The starting design was an antibody Fv directed against a VOC family protein from Actinomycetes.

Target sequence: MVVVEQSPDLSADHHDRRRPGLNHLAFHVADRAALDSLTAEAPAHGWRLLHPDRHPHAGGEGHVAAYLEDEAGYEVELVAASTPRP

Starting design: VH: EVQLVQSGAEVKKPGESLKISCKASGYTFTDNNIGWVRQMPGKGLEWMGIILLKLSRTRYSPSFQGQVTISADKSISTAYLQWSSLKASDTAMYYCARVNKANFAEDYWGQGTLVTVSS VL: DIQMTQSPSSLSASVGDRVTITCQASQDVEIFVNWYQQKPGKAPKLLIYDASKLQTGVPSRFSGSGSGTDFTLTISSLQPEDIATYYCQQDSVKKPRTFGQGTKVEIK

The predicted pose of the binder on its target:
Amino acid sequence: MVVVEQSPDLSADHHDRRRPGLNHLAFHVADRAALDSLTAEAPAHGWRLLHPDRHPHAGGEGHVAAYLEDEAGYEVELVAASTPRP
Amino acid sequence: EVQLVQSGAEVKKPGESLKISCKASGYTFTDNNIGWVRQMPGKGLEWMGIILLKLSRTRYSPSFQGQVTISADKSISTAYLQWSSLKASDTAMYYCARVNKANFAEDYWGQGTLVTVSS
Amino acid sequence: DIQMTQSPSSLSASVGDRVTITCQASQDVEIFVNWYQQKPGKAPKLLIYDASKLQTGVPSRFSGSGSGTDFTLTISSLQPEDIATYYCQQDSVKKPRTFGQGTKVEIK
Repeated sequence: MVVVEQSPDLSADHHDRRRPGLNHLAFHVADRAALDSLTAEAPAHGWRLLHPDRHPHAGGEGHVAAYLEDEAGYEVELVAASTPRP
Repeated sequence: EVQLVQSGAEVKKPGESLKISCKASGYTFTDNNIGWVRQMPGKGLEWMGIILLKLSRTRYSPSFQGQVTISADKSISTAYLQWSSLKASDTAMYYCARVNKANFAEDYWGQGTLVTVSS
Repeated sequence: DIQMTQSPSSLSASVGDRVTITCQASQDVEIFVNWYQQKPGKAPKLLIYDASKLQTGVPSRFSGSGSGTDFTLTISSLQPEDIATYYCQQDSVKKPRTFGQGTKVEIK
């Protein structure tokens, strides 16, 4: 399951808000291996990988993340937490 | 084997109500979703809407919002398409289809239910 | 809504011919386009999802390509059983799904 925390008001990033205008839920995952494992598992739970041509850098060159959407149109970002801050 | 079996053909008059069914088997019903597609005689496919079974939510094409009701009974693995007052322009073939949760495509289809509305 | 426009509306080809059908989206849909085959009197059947991925059990003569707004379904060697109408569909969940108007394929 792709969740660190679940609540009705999950538009806020519970760990880090580095991206102004964030309009989706974002979660930090332990490292790149955790990101890859969760991303591979996500379709079995109804989450589709967005921007597959730019994955895992759809959010920018120094940003390692997966962007997932479900059938309702909600978007979730998984961010590899092992990446140092600049 | 995944199967979607729809209820039989209907002949109705304008103003009558109708509820047609789509019974799914061969998979866990709530693990995927059910969509409805209209095909008017001699015409192409029109997406009507989807029921998101785990969320118990529906989404409709704007052309069909307020015109039909999509619902389901999870206890018997059955989805429904319903009109409160049929019009002659509702004459069409109606398909249900399973929407695959992993790729979002309509991967299995019912055989269709022909609805004829005439005075 | 996202409009899907197919070309041509119909075509006739000989057995063994390469057949190409195109589909243009009115907005960027990334790779989220499916292709369906509907034989006369039958329900539609999924051929291709995610623009290029072949559904299980579909013959390898069918292929799909494209991204963004321009998509192509190709039948590398047309067979008699491929007489059907073919539909593209975008399934971007941010907008209601929409089908193209269909392309009728016949054998001449």

Residues are numbered sequentially along each chain. All structures and binding effects described here were computed, and none should be taken as a laboratory result.

The Fv sat across two stretches of the target, Pro43 to Pro52 and the acidic Glu69 to Glu75. Heavy CDR-H3 spanned both, with Lys101 and Ala102 at the end of a target helix and Phe104 between Arg48 and Glu71. Heavy Asn33, Leu52, Arg57 and Arg59 met the target from Glu71 to Tyr74. Light CDR-L1 covered target Arg48 and Leu50 to Pro52, while CDR-L3 formed salt bridges from Asp91 to target Arg48 and from Lys94 to target Glu69 and Glu75.

## Trial 1: light E30S

Light Glu30 lay against target His51 and hydrogen-bonded to both its side chain and its backbone. The E30S swap was predicted to be tolerated, with no real change, and was not kept. Serine only grazed His51 and Pro52, and heavy Arg57 lost its hydrogen bond to target Tyr74. The glutamate's bonds may have been worth little, as is common where water competes for them.

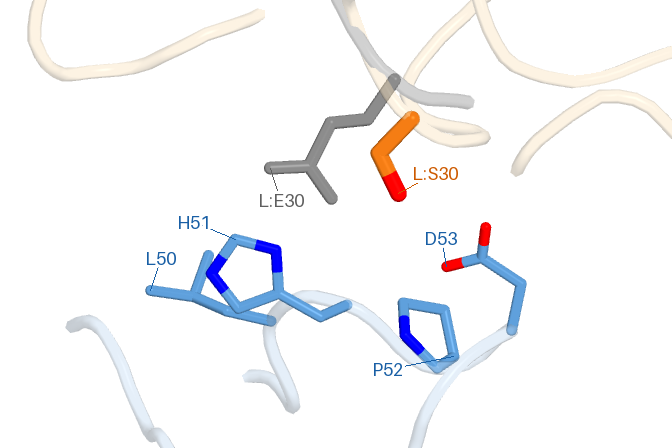
Light E30S beside target Leu50 to Asp53, with the old side chain in gray, the new one in orange and target residues in blue. Throughout, dashed lines are the polar contacts of just the one model drawn; the text counts only contacts that most of the models share.

## Trial 2: heavy F104G and light F32I

These swaps replaced two aromatic residues flanking target Arg48. Heavy Phe104 also touched target Glu69 to Glu71, and light Phe32 touched Leu50. The result was a large predicted loss, and the starting design stood. The variant could not be placed reliably on the target. Removing both rings probably stripped away much of the buried surface, although their shares could not be separated.

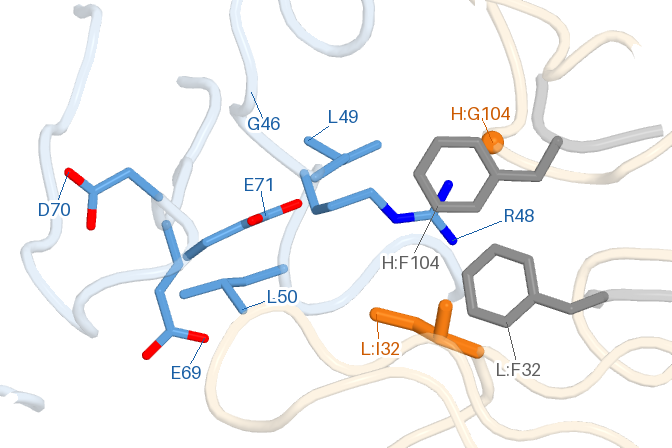
Heavy F104G and light F32I with target Arg48, Leu50 and Glu69 to Glu71.

## Trial 3: heavy K101P and light D91N

Heavy Lys101 rested along target Ala44 to Gly46 and hydrogen-bonded to the Ala44 backbone. Light Asp91 held target Arg48 through a salt bridge and a backbone hydrogen bond. Together, K101P and D91N made no appreciable predicted difference and were set aside.

Proline made only glancing contact, whereas asparagine kept the backbone bond and replaced the salt bridge with a hydrogen bond. Light Lys94 lost its bridge to target Glu69, and light Glu30 came near the like-charged target Asp53. Either both swaps were harmless or their effects cancelled.

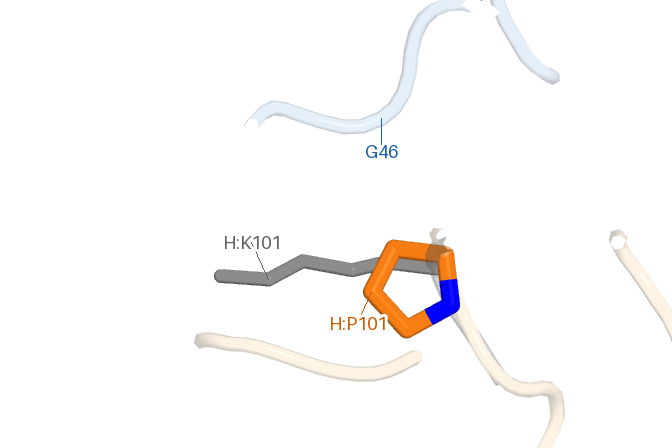
Heavy K101P near target Gly46, with the old binder laid onto the new pose.

## Trial 4: heavy K101R and light S92Q

K101R altered the same helix-contacting lysine, and S92Q replaced a light-chain serine that just brushed target Arg48. The pair gave a predicted gain and became the working design.

Heavy Arg101 hydrogen-bonded to the target His45 backbone, lay against Gly46 and Glu71, and formed a salt bridge with Glu71. Light Gln92 remained peripheral. Light Lys94 gained contact with target Gly73, while heavy Arg59 lost its bond to the Glu71 backbone. Arginine's long reach and broad charged tip plausibly helped it link both target stretches, but neither swap was tested alone.

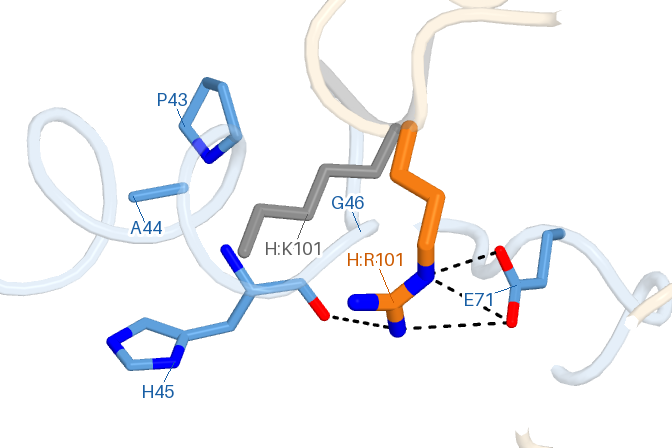
Heavy K101R with target Pro43 to Gly46 and Glu71.

## Trial 5: heavy R101P and heavy A102S

Heavy Arg101 now linked target His45 and Glu71, and its neighbour Ala102 rested on target Pro43. Combining R101P with A102S was predicted to be damaging, so neither was retained. No dependable pose emerged. Proline cannot supply arginine's charge or hydrogen bonds, but it had been tolerated in another setting in trial 3, and the more polar serine may have contributed.

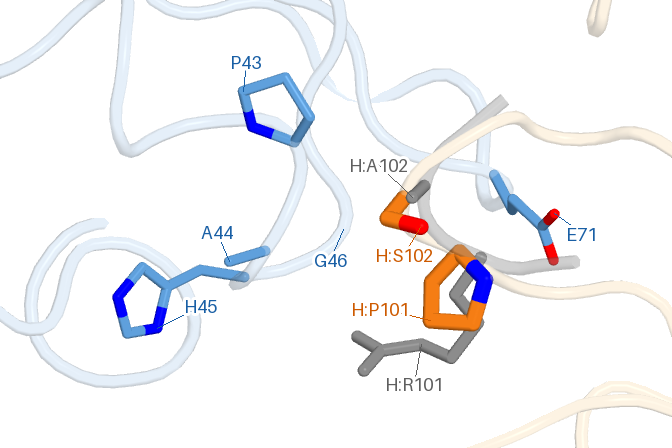
Heavy R101P and A102S with target Pro43 to Gly46 and Glu71.

## Trial 6: heavy A102T

This swap enlarged the heavy-chain alanine that touched target Pro43. A predicted loss followed, and alanine stayed. Threonine still met Pro43, but heavy Arg101 lost contact with target Gly46. The branched side chain may have nudged the loop in this particular design.

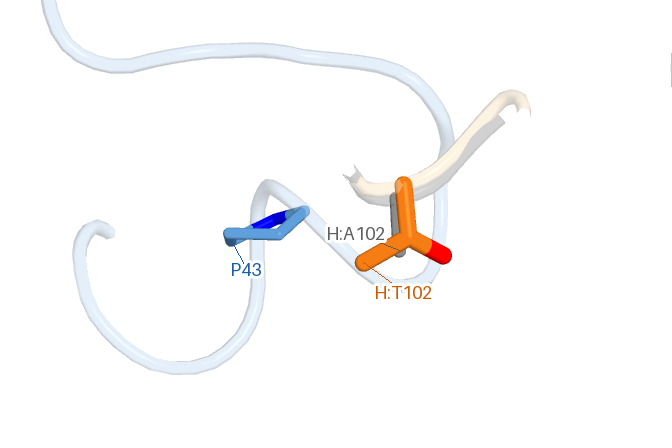
Heavy A102T next to target Pro43.

## Trial 7: heavy R101F

R101F put an aromatic ring in place of the heavy-chain arginine bonded to target His45 and Glu71. It was predicted to be damaging and was dropped. Phenylalanine lay against His45 and Gly46 without a hydrogen bond or salt bridge. Heavy Phe104 also lost contact with target Gly46, and light Lys94 with Gly73. Bulk alone apparently could not replace a charged donor between backbone carbonyls and a carboxylate.

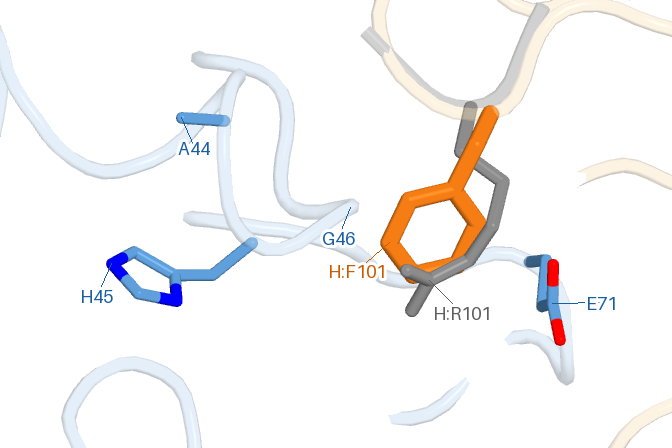
Heavy R101F with target Ala44 to Gly46 and Glu71.

## Trial 8: heavy R59L

In the working design, heavy Arg59 only skimmed target Glu71 and Ala72. R59L proved neutral in the prediction and was not adopted. Leucine stayed at the fringe of Glu71, suggesting that the arginine had little to lose in this pose.

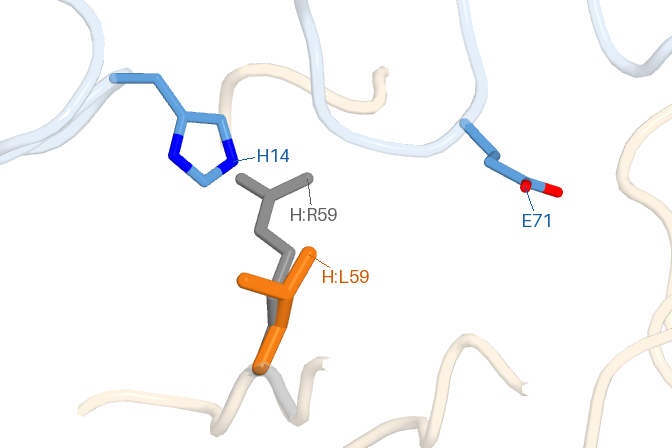
Heavy R59L with target His14 and Glu71, with the old binder laid onto the new pose.

## Trial 9: heavy A102T and heavy F104Y

A102T, at the contact with target Pro43, was paired with F104Y, which added a hydroxyl to the ring lying against target Gly46, Arg48, Asp70 and Glu71. The combination brought a predicted loss and was discarded.

Threonine kept the Pro43 contact, and tyrosine hydrogen-bonded to the backbones of Gly46, Glu69 and Glu71. However, heavy Leu52 came away from target Glu71 and Ala72. Because A102T alone had been unfavorable in this design, tyrosine could not be blamed, but its new bonds did not rescue the pair.

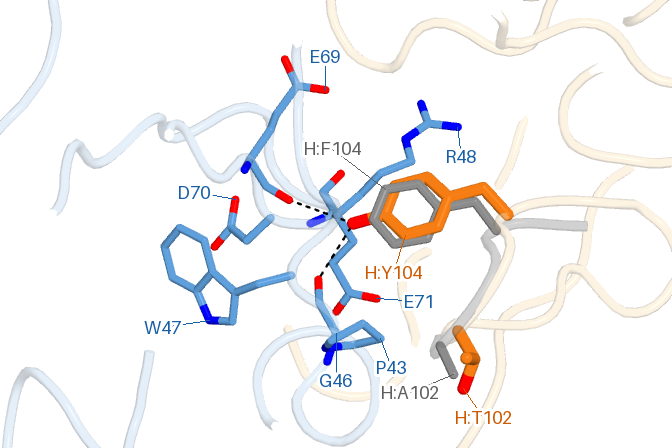
Heavy F104Y and A102T with target Pro43, Gly46 to Arg48 and Glu69 to Glu71.

## Trial 10: heavy E106M

Heavy Glu106, in CDR-H3, had no persistent contact with the target. E106M was predicted to be advantageous and joined the working design.

Methionine made no lasting contact either. Heavy Arg59 regained its bond to the target Glu71 backbone, while heavy Asn33 lost its bond to that residue. Heavy Arg101 moved its hydrogen bond from target His45 to Ala44 and no longer lay against Glu71. These exchanges did not clearly explain the gain. Removing a negative charge may have suited the acidic site or altered the loop's shape.

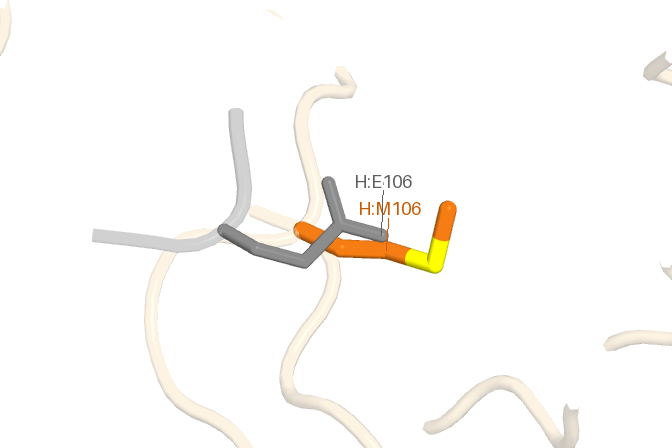
Heavy E106M, with no target residue close enough to be drawn.

## Trial 11: heavy R59G and light R97K

Both arginines engaged target Glu71, heavy Arg59 through a hydrogen bond to its backbone and light Arg97 through a salt bridge. R59G with R97K caused a large predicted loss, leaving the working design unchanged.

Neither replacement held on to the target, even though lysine preserved the charge. Heavy Asn33 and Arg101 renewed their contacts with Glu71, and Arg101 shifted back from target Ala44 to His45. This evidently did not compensate for losing both arginines' grip, though the cost of each swap remained unknown.

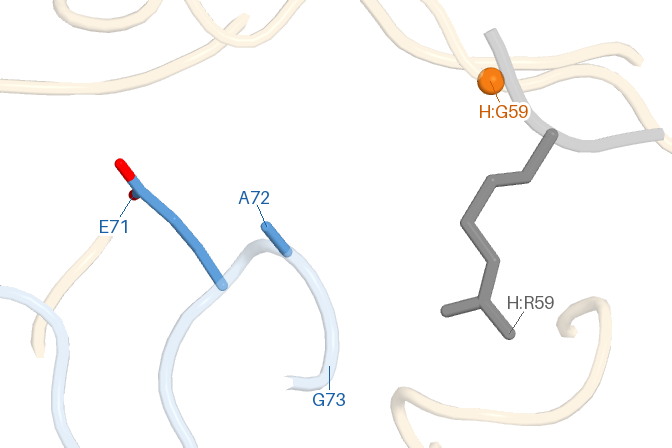
Heavy R59G beside target Glu71 to Gly73.

## Trial 12: heavy N33D and heavy R59L

Heavy Asn33 now lay at the edge of target Glu71, and heavy Arg59 bonded to that residue's backbone. Introducing N33D and R59L together was predicted to be severely damaging, and both were rejected. The complex had no credible pose. Aspartate probably repelled Glu71. Leucine had been tolerated in trial 8, but here it removed a hydrogen bond that was absent then.

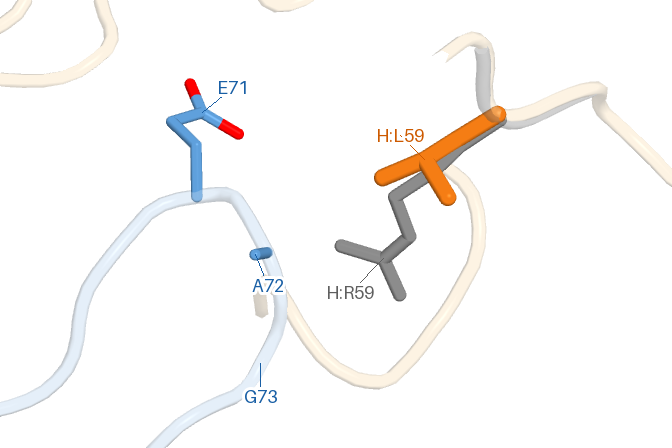
Heavy R59L near target Glu71 to Gly73, with the variant laid onto the earlier design's pose.

## Trial 13: heavy F104D

Heavy Phe104 lay against target Arg48, Asp70 and Glu71. On its own, F104D produced a large predicted loss, and phenylalanine was retained. No well-defined placement was found. Aspartate likely both vacated the ring's space and set a negative charge among target carboxylates, outweighing any attraction to Arg48.

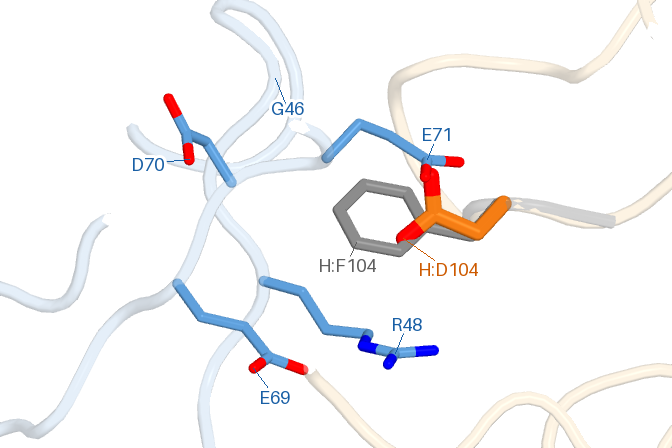
Heavy F104D with target Gly46, Arg48 and Glu69 to Glu71, with the variant laid onto the earlier design's pose.

## Trial 14: light D91N

Light Asp91 still made its salt bridge and backbone hydrogen bond with target Arg48. Tested alone, D91N yielded a predicted gain and entered the working design.

Asparagine kept the backbone bond and gave up the bridge. Heavy Ile50 gained contact with target Glu71, heavy Phe104 with Gly46 and light Lys94 with Gly73, while heavy Arg101 withdrew from His45 and Gly46. A neutral amide may have been cheaper to bury near an acidic surface. In trial 3, the accompanying proline or the different background could have masked this benefit.

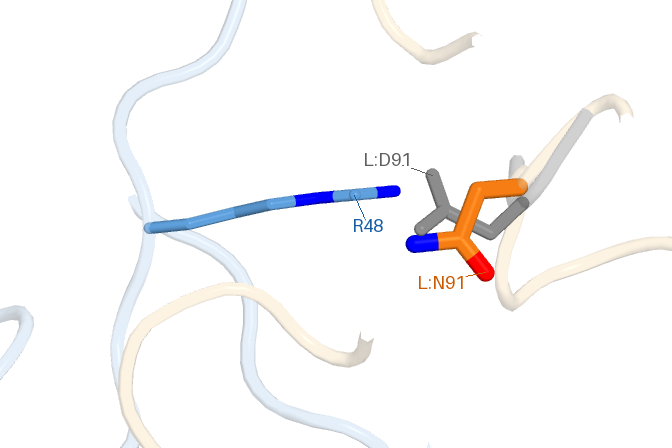
Light D91N beside target Arg48.

## Trial 15: heavy A102T

Heavy Ala102 still touched target Pro43 when A102T was tried in the updated design. This time it was predicted to be tolerated, with essentially no change, and was not carried forward. Threonine maintained the contact without disturbing others, suggesting that its earlier cost depended on the surrounding residues.

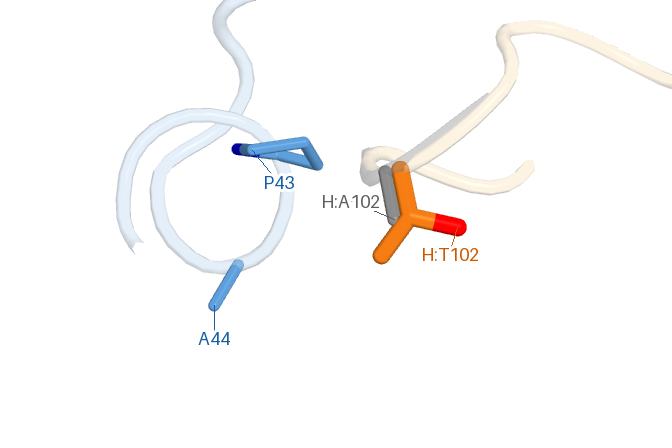
Heavy A102T with target Pro43 and Ala44.

## The final design and the target's preferences

The best design came from trial 14 and carried heavy K101R and E106M with light D91N and S92Q. It represented a large predicted gain over the start, although confidence in its modelled interface was only moderate.

Final design: VH: EVQLVQSGAEVKKPGESLKISCKASGYTFTDNNIGWVRQMPGKGLEWMGIILLKLSRTRYSPSFQGQVTISADKSISTAYLQWSSLKASDTAMYYCARVNRANFAMDYWGQGTLVTVSS VL: DIQMTQSPSSLSASVGDRVTITCQASQDVEIFVNWYQQKPGKAPKLLIYDASKLQTGVPSRFSGSGSGTDFTLTISSLQPEDIATYYCQQNQVKKPRTFGQGTKVEIK

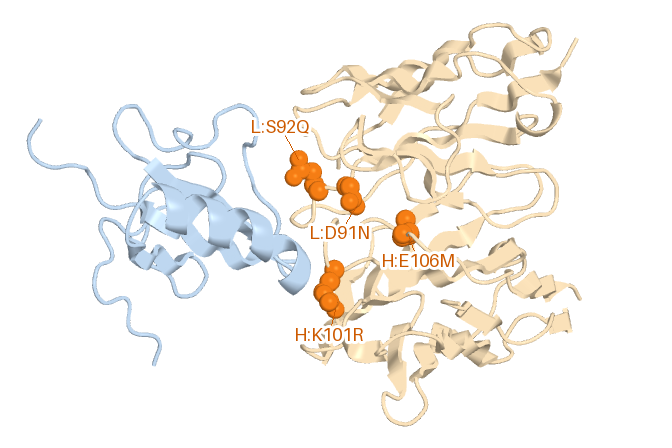
The final complex, with the target in pale blue, the binder in pale orange and side chains that differ from the start as orange spheres.

The predictions favored an interface centered on target Arg48 and Glu71. Phenylalanine at heavy 104 filled the space between them, with light Phe32 also flanking Arg48. Arginines at heavy 59 and light 97 held Glu71, supported by nonpolar heavy Ile50 and Leu52, and light Lys94 paired with target Glu69. Arginine was favored at heavy 101, where it ultimately bonded to the target Ala44 backbone. A small alanine sufficed at heavy 102, and light 30 accepted serine as readily as glutamate.

Neutral residues were preferred to acids at heavy 106 and light 91, even at the price of a salt bridge. The predictions argued against an acid at heavy 104 and, less certainly, at heavy 33. They also disfavored phenylalanine at heavy 101, removing both rings around Arg48, and replacing heavy Arg59 and light Arg97 together.